Engineer: The target is a Sel1 repeat family protein from Jiella, possibly just one domain of it, and the binder is a nanobody. Both chains are numbered sequentially.
Target sequence: MDIQGFLASVENGGAYVEADLLVDLGMRAALGRDGGVDLVSAHMYFNLADRKGAAGAAVYRQDVAQQMTRAEIVQALKAARHWLSLH
Starting nanobody: QVQLVESGGGLVQPGRSLRLSCAASGYIISKSPNAWYRQAPGKQRELVASILGRHIIDYADSVKGRFTISRDNGKNTVYLQMNSLKPEDTAVYYCNVDDKEYWGQGTQVTVSS

In silico complex, binder last:
């Protein structure tokens, strides 16, 4: 599920998302498993996973951030805040 | 100017091991995701393993527990350790750098009695 589909699911009644699912989504986005590398989404997913207490998610977020521009990091942080505002 | 050279392929019996190497020049591999893909005759190229940074690593289900991707940034080289090889692992193995941007020419791995 990409970030657009994830956000649409939240808007249609909200869904509790397990920390392990968020880590998996981050991995898929970071490594291009679902149609290409999407570091903005990967950073957002690992950020959200970390907030839910997934072990290692902060380290994964840092790995992704090292490959991102400042603008991309800001975009990812805004996406995470948007998600949190819907819950 | 970017060159990726795979080596370490060959003909081996089932159950044996091989270690593939992908030496890069003209590109610093630590700046991007690195991956190994493989293509068997008549099949599409498939992802085998990928790595980003130090901790983000993924494997195809068919190779989990048997294959290990790693890299040595000092040698600018990506490795694939392949243990417990099966006939189904027979393919040309390709090194990929920068999310499908740069490819090596491939190294043949054949697992047969």
């Amino acid at each position: 599920m990409d970030i657009q589909g994830f956000l649409a699911s939240v808007e249609n009644g909200g869904a509790y998302v397990e920390a392990d699912l968020l880590v998996d989504l981050g991995m898929r986005a970071a490594l291009g498993r679902d149609g290409g590398v999407d570091l903005v989404s990967a950073h957002m997913y690992f950020n959200l996973a970390d907030r839910k207490g997934a072990a290692g998610a902060a380290v994964y977020r840092q790995d992704v951030a090292q490959q991102m521009t400042r603008a991309e990091i800001v975009q990812a942080l805004k996406a995470a805040r948007h998600w949190l505002s819907l819950h | 100017q970017v060159q990726l050279v795979e080596s370490g392929g060959g003909l081996v019996q089932p159950g044996r091991s091989l270690r593939l190497s992908c030496a890069a020049s003209g590109y610093i591999i630590s700046k991007s995701p690195n991956a190994w893909y493989r293509q068997a005759p008549g099949k599409q190229r498939e992802l085998v393993a990928s790595i980003l940074g130090r901790h983000i690593i993924d494997y195809a289900d068919s190779v989990k527990g048997r294959f290990t991707i790693s890299r040595d940034n000092g040698k600018n080289t990506v490795y694939l350790q392949m243990n417990s090889l099966k006939p189904e692992d027979t393919a040309v193995y390709y090194c990929n750098v920068d999310d499908k941007e740069y490819w090596g020419q491939g190294t043949q791995v054949t697992v047969s009695s």
What does the site look like?

Analyst: Sel1-like repeats are helical and often mediate protein-protein contacts. Here the target offers a largely nonpolar helical surface, including M27, A30, L31, F46 and Y60, with polar D63 and Q67 alongside and a loop carrying R33 and V37. In the starting nanobody, I56 sits among M27, A30, L31, F46, Y60 and D63, while H55 meets V59, Y60 and D63. L52 lies against A30, V64 and Q67, and D99 reaches V37. All structures and outcomes here are computed by a prediction model, not measured, and real binding may differ.

Engineer: The first round joins S32G+D58W. In the nanobody, S32 in CDR1 makes a backbone hydrogen bond to target Q67, and D58 in CDR2 forms a salt bridge with target R33. What happens without both?

Analyst: The pair scores above the start and becomes the parent. G32 only grazes Q67, but W58 now lies against R33. A plausible reason is that the broad aromatic ring covers the arginine well enough to make up for the lost charge pairing, though the round can't separate the two substitutions.

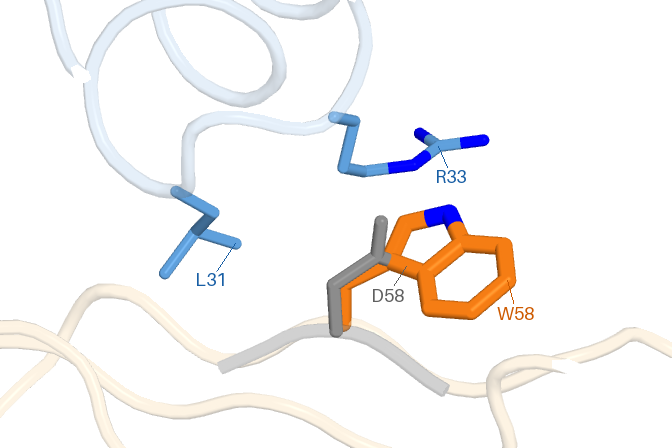
Close-up of D58W with target residues L31 and R33; the old side chain is gray, the new one orange and the target blue. Dashes in these pictures mark polar contacts in a single prediction; the text follows the consensus of the predictions, so the two can differ.

Engineer: Next is I56V+K100N. I56 fills the nonpolar patch, and K100 in CDR3 hydrogen-bonds through its side chain to the backbone of target G32. Does a trimmed residue 56 still work?

Analyst: This version ranks far lower, so the parent stays. V56 loses A30 but keeps the rest of the patch, and N100 has no steady target contact. The shorter asparagine probably can't replace the lysine's reach, but the drop can't be pinned on either substitution.

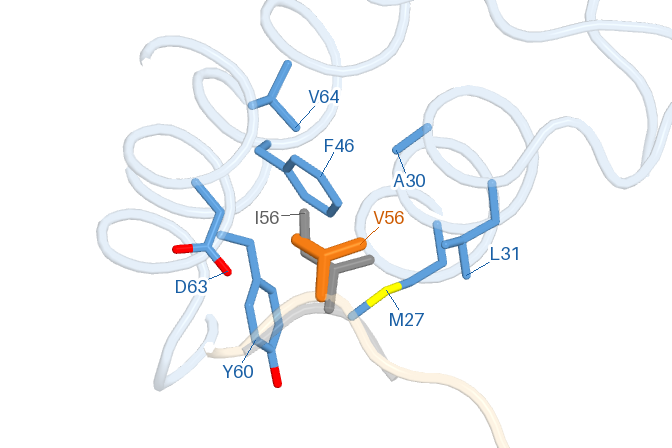
Close-up of I56V with target residues M27, A30, L31, F46, Y60, D63 and V64.

Engineer: What about S30N+I56L+K100R? In this parent, S30 has only a slight contact with target Q67, while I56 and K100 hold the contacts just described.

Analyst: The trio underperforms the parent in silico and is not kept. N30 gains a backbone bond to Q67 and R100 lies against target G35, but L56 no longer meets L31 or D63. Leucine's different shape may fit the patch less well than isoleucine's, with the other two changes also in play.

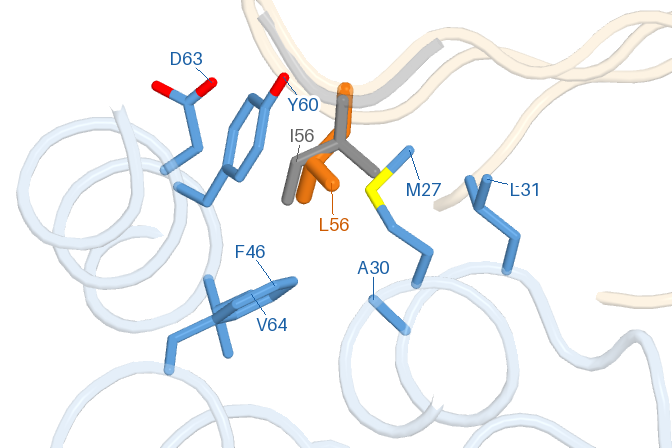
Close-up of I56L with target residues M27, A30, L31, F46, Y60, D63 and V64.

Engineer: Now a single substitution, I51V. I51 is in CDR2, just brushing target L31. Can so small a trim matter?

Analyst: It is predicted to be beneficial, and V51 enters the parent. The credit is its own, since nothing else changes. Yet V51 touches L31 as lightly as I51 did, so the contacts don't explain the gain.

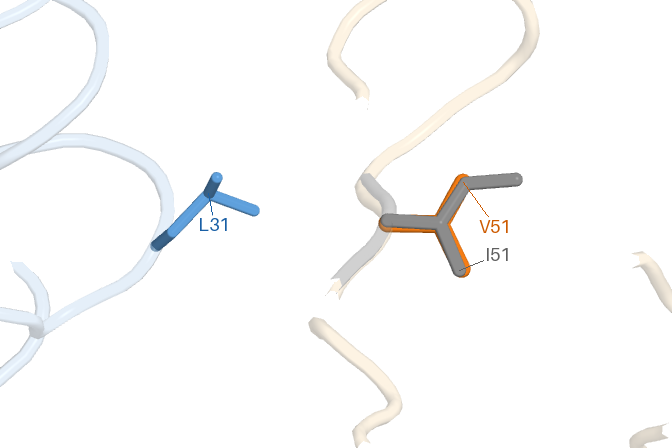
Close-up of I51V with target residue L31.

Engineer: With V51 in place, I56Q is tried alone. It puts a polar side chain where I56 meets M27, A30, L31, F46, Y60 and D63. Does the patch accept it?

Analyst: The modelled interaction gets much weaker, and the parent keeps I56. The model no longer settles on a reliable placement, so no new contacts can be read. Glutamine's polar end is likely a poor match for a mostly nonpolar patch.

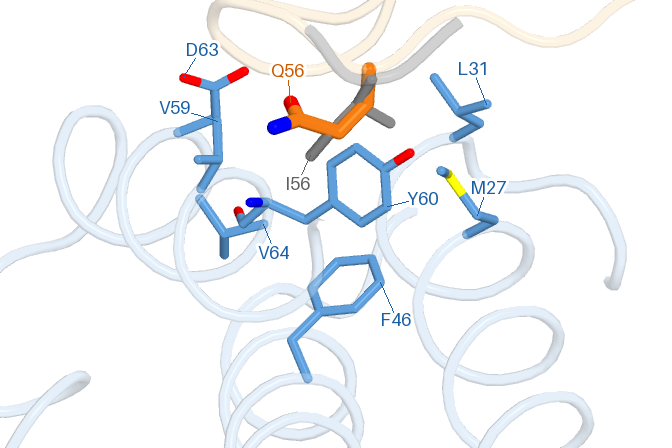
Close-up of I56Q, laid onto the earlier design's pose, with target residues M27, L31, F46, V59, Y60, D63 and V64.

Engineer: The next round is G32L+L52S. The nanobody's G32 grazes target Q67, and L52 rests against A30 and Q67. How does moving the bulk from CDR2 to CDR1 fare?

Analyst: It is predicted to be strongly deleterious and is dropped. Again the placement is unreliable, leaving no contacts to compare. Serine is too small and polar to replace leucine's nonpolar surface, which may contribute, but the added bulk at 32 could matter as well.

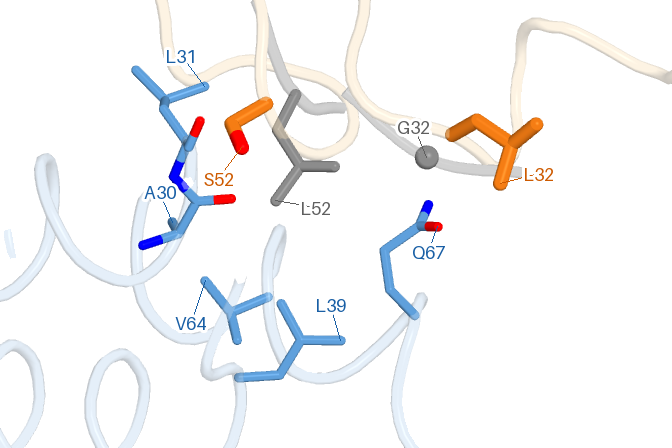
Close-up of L52S and G32L, laid onto the earlier design's pose, with target residues A30, L31, L39, V64 and Q67.

Engineer: I56V returns, this time with R54K. R54 makes a backbone hydrogen bond to target D63, and I56 fills the patch as before. Is valine any more acceptable here?

Analyst: The pair is predicted to be neutral, level with the parent, which stays unchanged. K54 keeps the backbone bond to D63. V56 again gives up A30 but adds a backbone bond to D63, and L52 gains V64. Valine is smaller yet still nonpolar, which probably explains why it is tolerated.

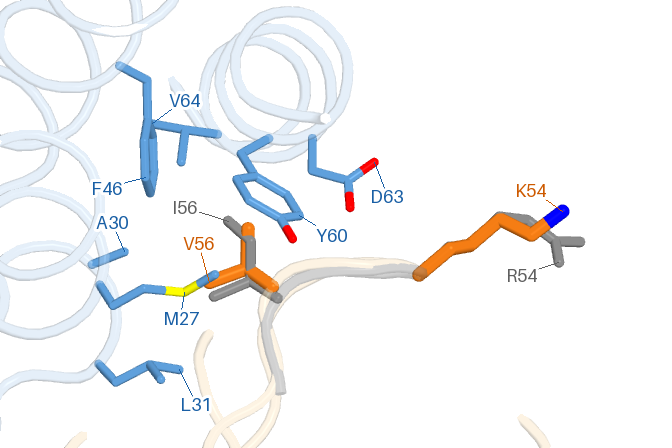
Close-up of I56V and R54K with target residues M27, A30, L31, F46, Y60, D63 and V64.

Engineer: Then comes P33M+R54L+D99S. P33 in CDR1 sits against target V37, R54 has its backbone bond to D63, and D99 contacts G36 and V37 while its side chain hydrogen-bonds to V37's backbone. What does the model make of all three?

Analyst: They score far below the parent and are discarded. The predicted placement can't be trusted, so the individual contacts are unknown. Serine lacks aspartate's charge and is smaller, which may weaken the hold on the V37 loop, but the round doesn't isolate it.

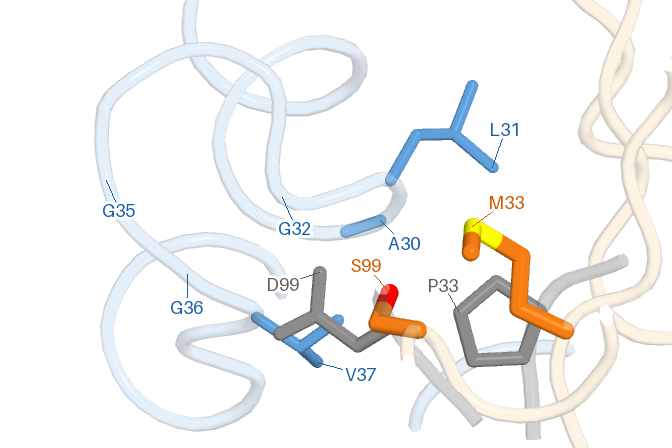
Close-up of D99S and P33M with target residues A30, L31, G32, G35, G36 and V37.

Engineer: Position 33 is revisited in P33V+R54K+D98N. P33 touches V37, R54 bonds to D63 through its backbone, and D98 has no steady target contact. Does this gentler set do better?

Analyst: It outperforms the parent in silico, so all three substitutions carry forward. V33 shifts to target L31, K54 keeps its backbone bond, and N98 still touches nothing steadily. G32 gains a backbone bond to Q67, although K100 loses its bonds to the target's G32 and G35. Valine's nonpolar side chain suits L31, a likely contributor to a gain the three share.

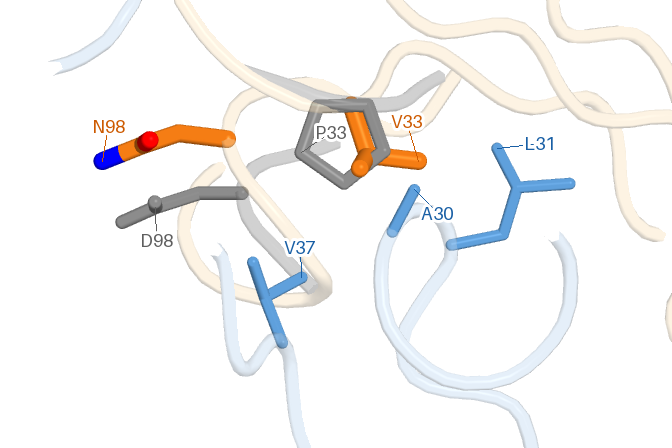
Close-up of P33V and D98N with target residues A30, L31 and V37.

Engineer: From this new parent, G32A+D99R is tested. G32 has its backbone bond to Q67, and D99 both rests against V37 and hydrogen-bonds to its backbone. Can a positive charge work at 99?

Analyst: The prediction says no for this pair: it ranks far lower and is rejected. A32 is left with a slight contact to Q67, and R99 finds no steady partner. V33 reaches V37, but that doesn't rescue the design. Arginine's size and reversed charge probably spoil aspartate's role, with G32A a possible accomplice.

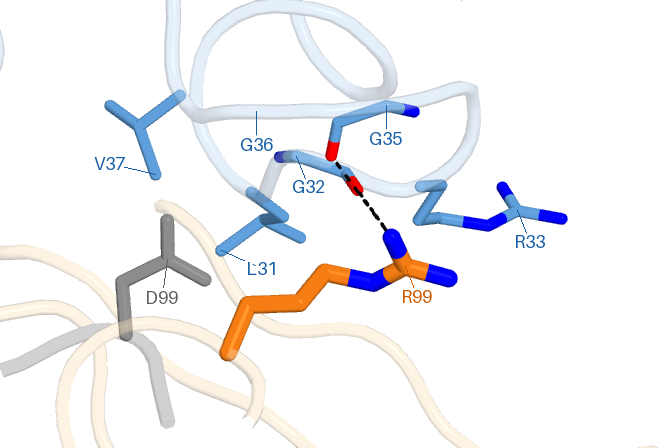
Close-up of D99R with target residues L31, G32, R33, G35, G36 and V37.

Engineer: I56M is another single substitution. Methionine is nonpolar like I56, which still meets M27, A30, L31, F46, Y60 and D63. Is that enough?

Analyst: Not in the model, which places it far below the parent; I56 remains. M56 loses L31, gains V64 and keeps the other contacts, while K100 regains its bonds to the backbones of target G32 and G35. Contacts this well preserved don't explain so large a drop.

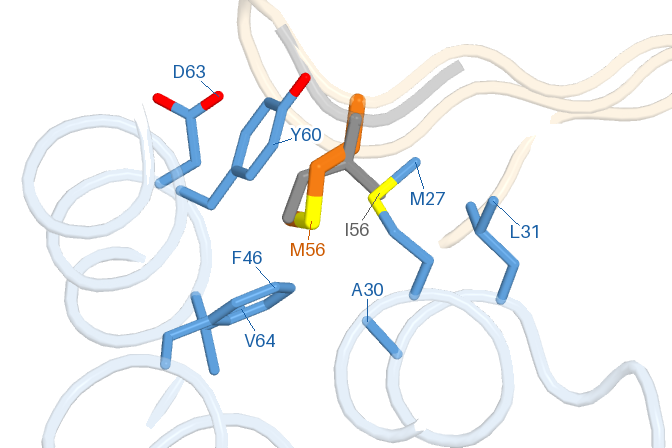
Close-up of I56M with target residues M27, A30, L31, F46, Y60, D63 and V64.

Engineer: Next, S30Q+L52K+W58Q. S30 makes a backbone bond to Q67, L52 lies against A30 and Q67, and W58 covers R33. How do three more polar surfaces behave?

Analyst: The modelled interaction becomes much weaker, and the parent stands. No dependable placement emerges. Lysine's charge is a likely poor fit beside A30, and glutamine lacks tryptophan's aromatic surface, but their shares can't be divided.

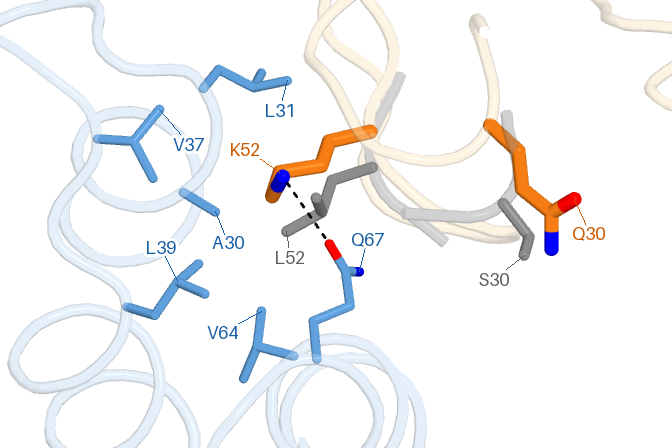
Close-up of L52K and S30Q with target residues A30, L31, V37, L39, V64 and Q67.

Engineer: G32P+L52T changes the same two positions as an earlier round. G32 bonds to Q67 through its backbone, and L52 rests on A30 and Q67. Is threonine a better compromise?

Analyst: This pair, too, is predicted to be strongly deleterious and isn't adopted. T52 stays against A30, its side chain bonding to A30's backbone and its own backbone to Q67. However, both P32 and S30 lose their backbone bonds to Q67. That loss may outweigh what threonine gains, though the substitutions remain entangled.

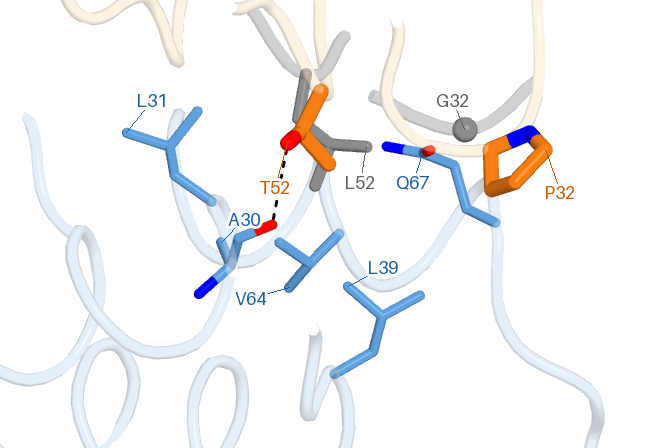
Close-up of L52T and G32P with target residues A30, L31, L39, V64 and Q67.

Engineer: L52V+W58D shortens L52, which contacts A30 and Q67, and swaps W58, which covers R33, for the original aspartate. Does the salt bridge return?

Analyst: It does, but the design scores far below the parent, which is retained. D58 pairs with R33 again, while V52 has only slight contacts with A30, L31, D63 and Q67. Valine is probably too small to fill leucine's place, and the loss of the aromatic surface at 58 may add to the harm.

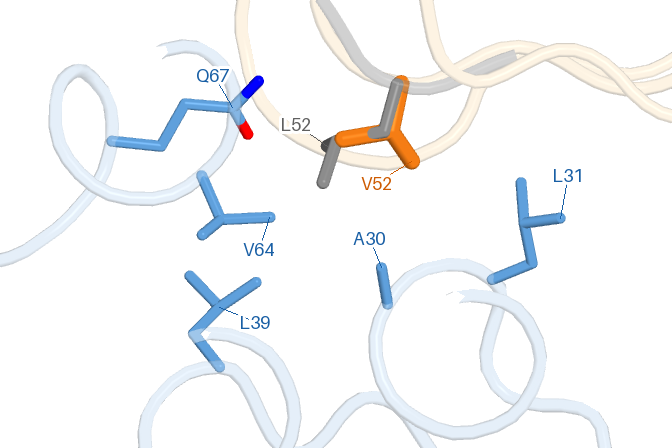
Close-up of L52V with target residues A30, L31, L39, V64 and Q67.

Engineer: Now S30H+L52I+G53Q. S30 holds its backbone bond to Q67, L52 touches A30 and Q67, and G53 in CDR2 only skims D63 and Q67. Could a larger residue 53 add something?

Analyst: It adds contacts but no predicted benefit: the trio ranks far lower and is left out. Q53 lies against D63, Q66 and Q67, H30 keeps the backbone bond, and I52 trades A30 for L31. The whole nanobody also shifts, perhaps because glutamine's bulk needs room that glycine didn't.

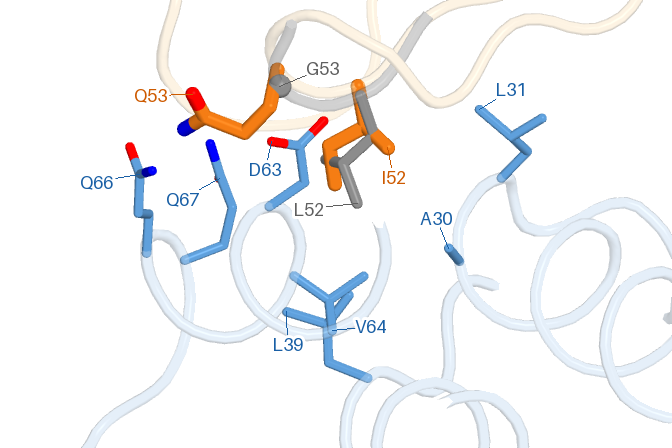
Close-up of L52I and G53Q with target residues A30, L31, L39, D63, V64, Q66 and Q67.

Engineer: S50D+I56V+W58I puts an acid near R33. S50 slightly touches L31, I56 fills the patch, and W58 covers R33. Does the new charge pay off?

Analyst: The combination scores below the parent, a clear drop though not among the steepest, and goes no further. D50 does form a salt bridge with R33 and meets L31. V56 loses A30, while I58 touches both L31 and R33. Isoleucine lacks tryptophan's aromatic surface, which may cost more than the salt bridge returns.

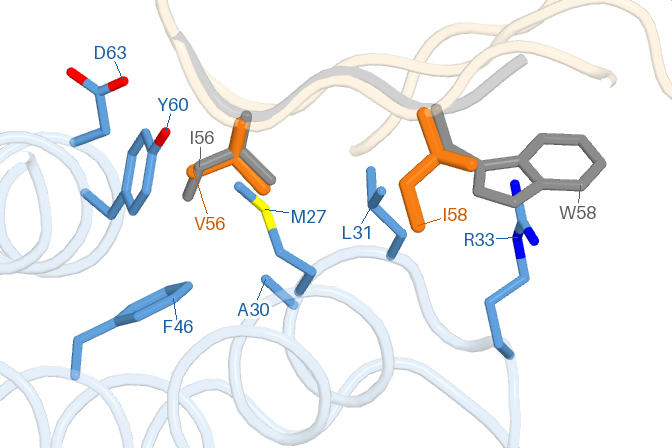
Close-up of I56V and W58I with target residues M27, A30, L31, R33, F46, Y60 and D63.

Engineer: S30I+G53N comes back to position 53. S30 bonds to Q67 through its backbone, and G53 sits lightly near D63 and Q67. Is asparagine easier to accommodate than glutamine?

Analyst: The model still ranks it far below the parent, which doesn't change. I30 keeps the backbone bond. N53 rests against D63 and its side chain bonds to D63's backbone, but K54 loses its own backbone bond there. Asparagine's added size may disturb that neighbor, although several contacts appear elsewhere and the tally alone doesn't explain the fall.

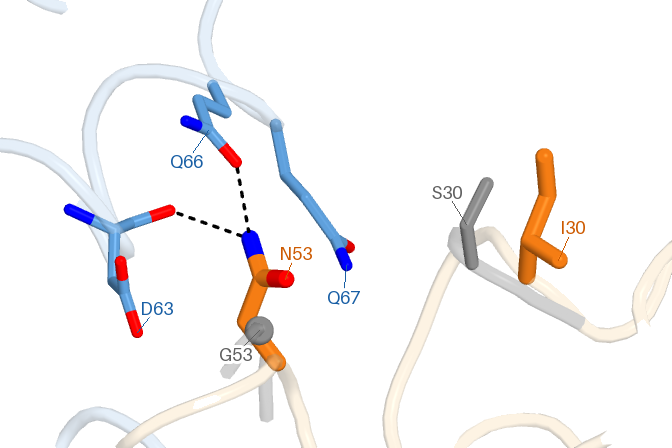
Close-up of G53N and S30I with target residues D63, Q66 and Q67.

Engineer: In K31Y+D99W, K31 has only a faint contact with Q67, while D99 touches V37 and bonds to its backbone. Can an aromatic residue take over at 99?

Analyst: The pair underperforms the parent by a wide margin and is set aside. Y31 touches Q67 as faintly as before. W99 contacts V37 and L39 and bonds to A30's backbone, but aspartate's bond to V37 is gone. Tryptophan's bulk and lack of charge probably make it a poor substitute there.

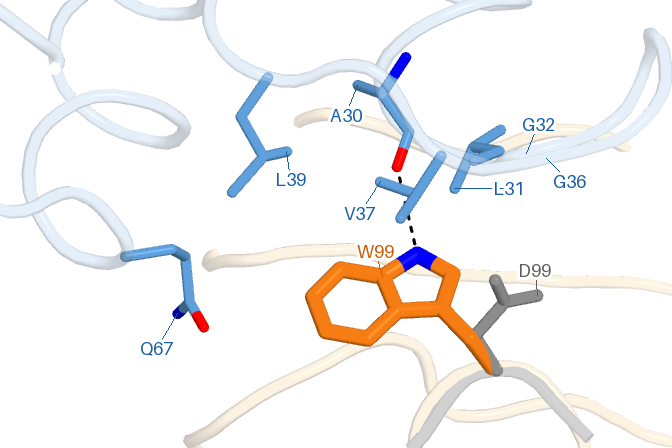
Close-up of D99W with target residues A30, L31, G32, G36, V37, L39 and Q67.

Engineer: S50I+W58G moves nonpolar bulk between two CDR2 positions. S50 lightly touches L31, and W58 covers R33. Does the exchange hold up?

Analyst: It is predicted to be highly deleterious, so the parent is kept. I50 lies against L31, but G58 only skims L31 and leaves R33 uncovered. S30's bond to Q67 and V33's contact with L31 also disappear, while L52 gains D63 and V64. Glycine has no side chain to replace the tryptophan, a likely part of the loss.

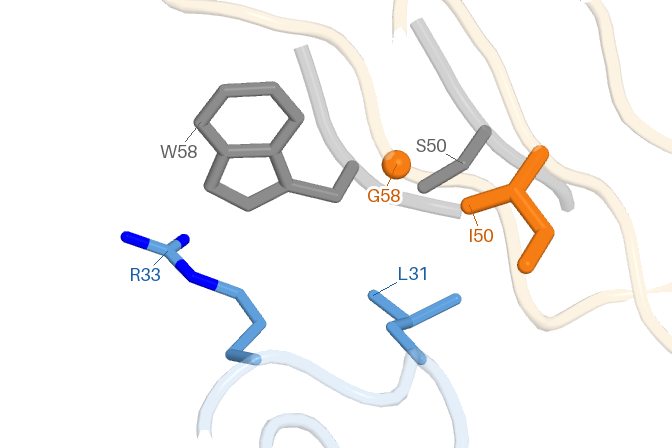
Close-up of W58G and S50I with target residues L31 and R33.

Engineer: Which design stands at the end?

Analyst: The best is the parent from the P33V+R54K+D98N round, which also carries S32G, D58W and I51V. It ranks far above the start, with a confidently predicted interface.
Final nanobody: QVQLVESGGGLVQPGRSLRLSCAASGYIISKGVNAWYRQAPGKQRELVASVLGKHIIWYADSVKGRFTISRDNGKNTVYLQMNSLKPEDTAVYYCNVNDKEYWGQGTQVTVSS

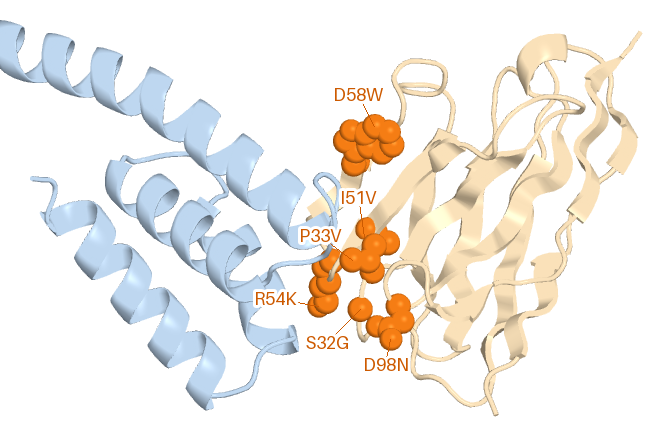
The whole final complex, with the target pale blue, the binder pale orange and the side chains that differ from the start shown as orange spheres.

Engineer: So what does this target want from a binder?

Analyst: The predictions favor a nonpolar CDR2 core. Isoleucine at 56 suits the patch around M27, A30, L31, F46 and Y60. Valine was neutral in one pairing, while glutamine and methionine, each tested alone, fell far. Leucine at 52 is favored against A30 and Q67: serine, lysine, threonine, valine and isoleucine all appeared in much weaker designs, though always with other changes.

Beside R33, the predictions favor tryptophan at 58 over aspartate, glutamine, isoleucine or glycine, again only in combinations. At 99, they favor a small acidic side chain that can bond to V37's backbone; serine, arginine and tryptophan all came with large drops. Valine at 33 looks suitable against L31, and valine at 51 helped on its own for reasons the contacts don't show.

Some positions work through the backbone. S30 and G32 bond to Q67 and K54 to D63, so it seems wise to keep 30 and 32 small and to retain lysine or arginine at 54. H55, never varied, meets V59, Y60 and D63 and is worth preserving. Glycine at 53 also looks safer than a larger residue.

What to avoid, then, is polarity in the nonpolar patch, bulk at 32 or 53, and the loss of aspartate at 99. Extra contacts alone are no guide: several designs gained them and still ranked far lower.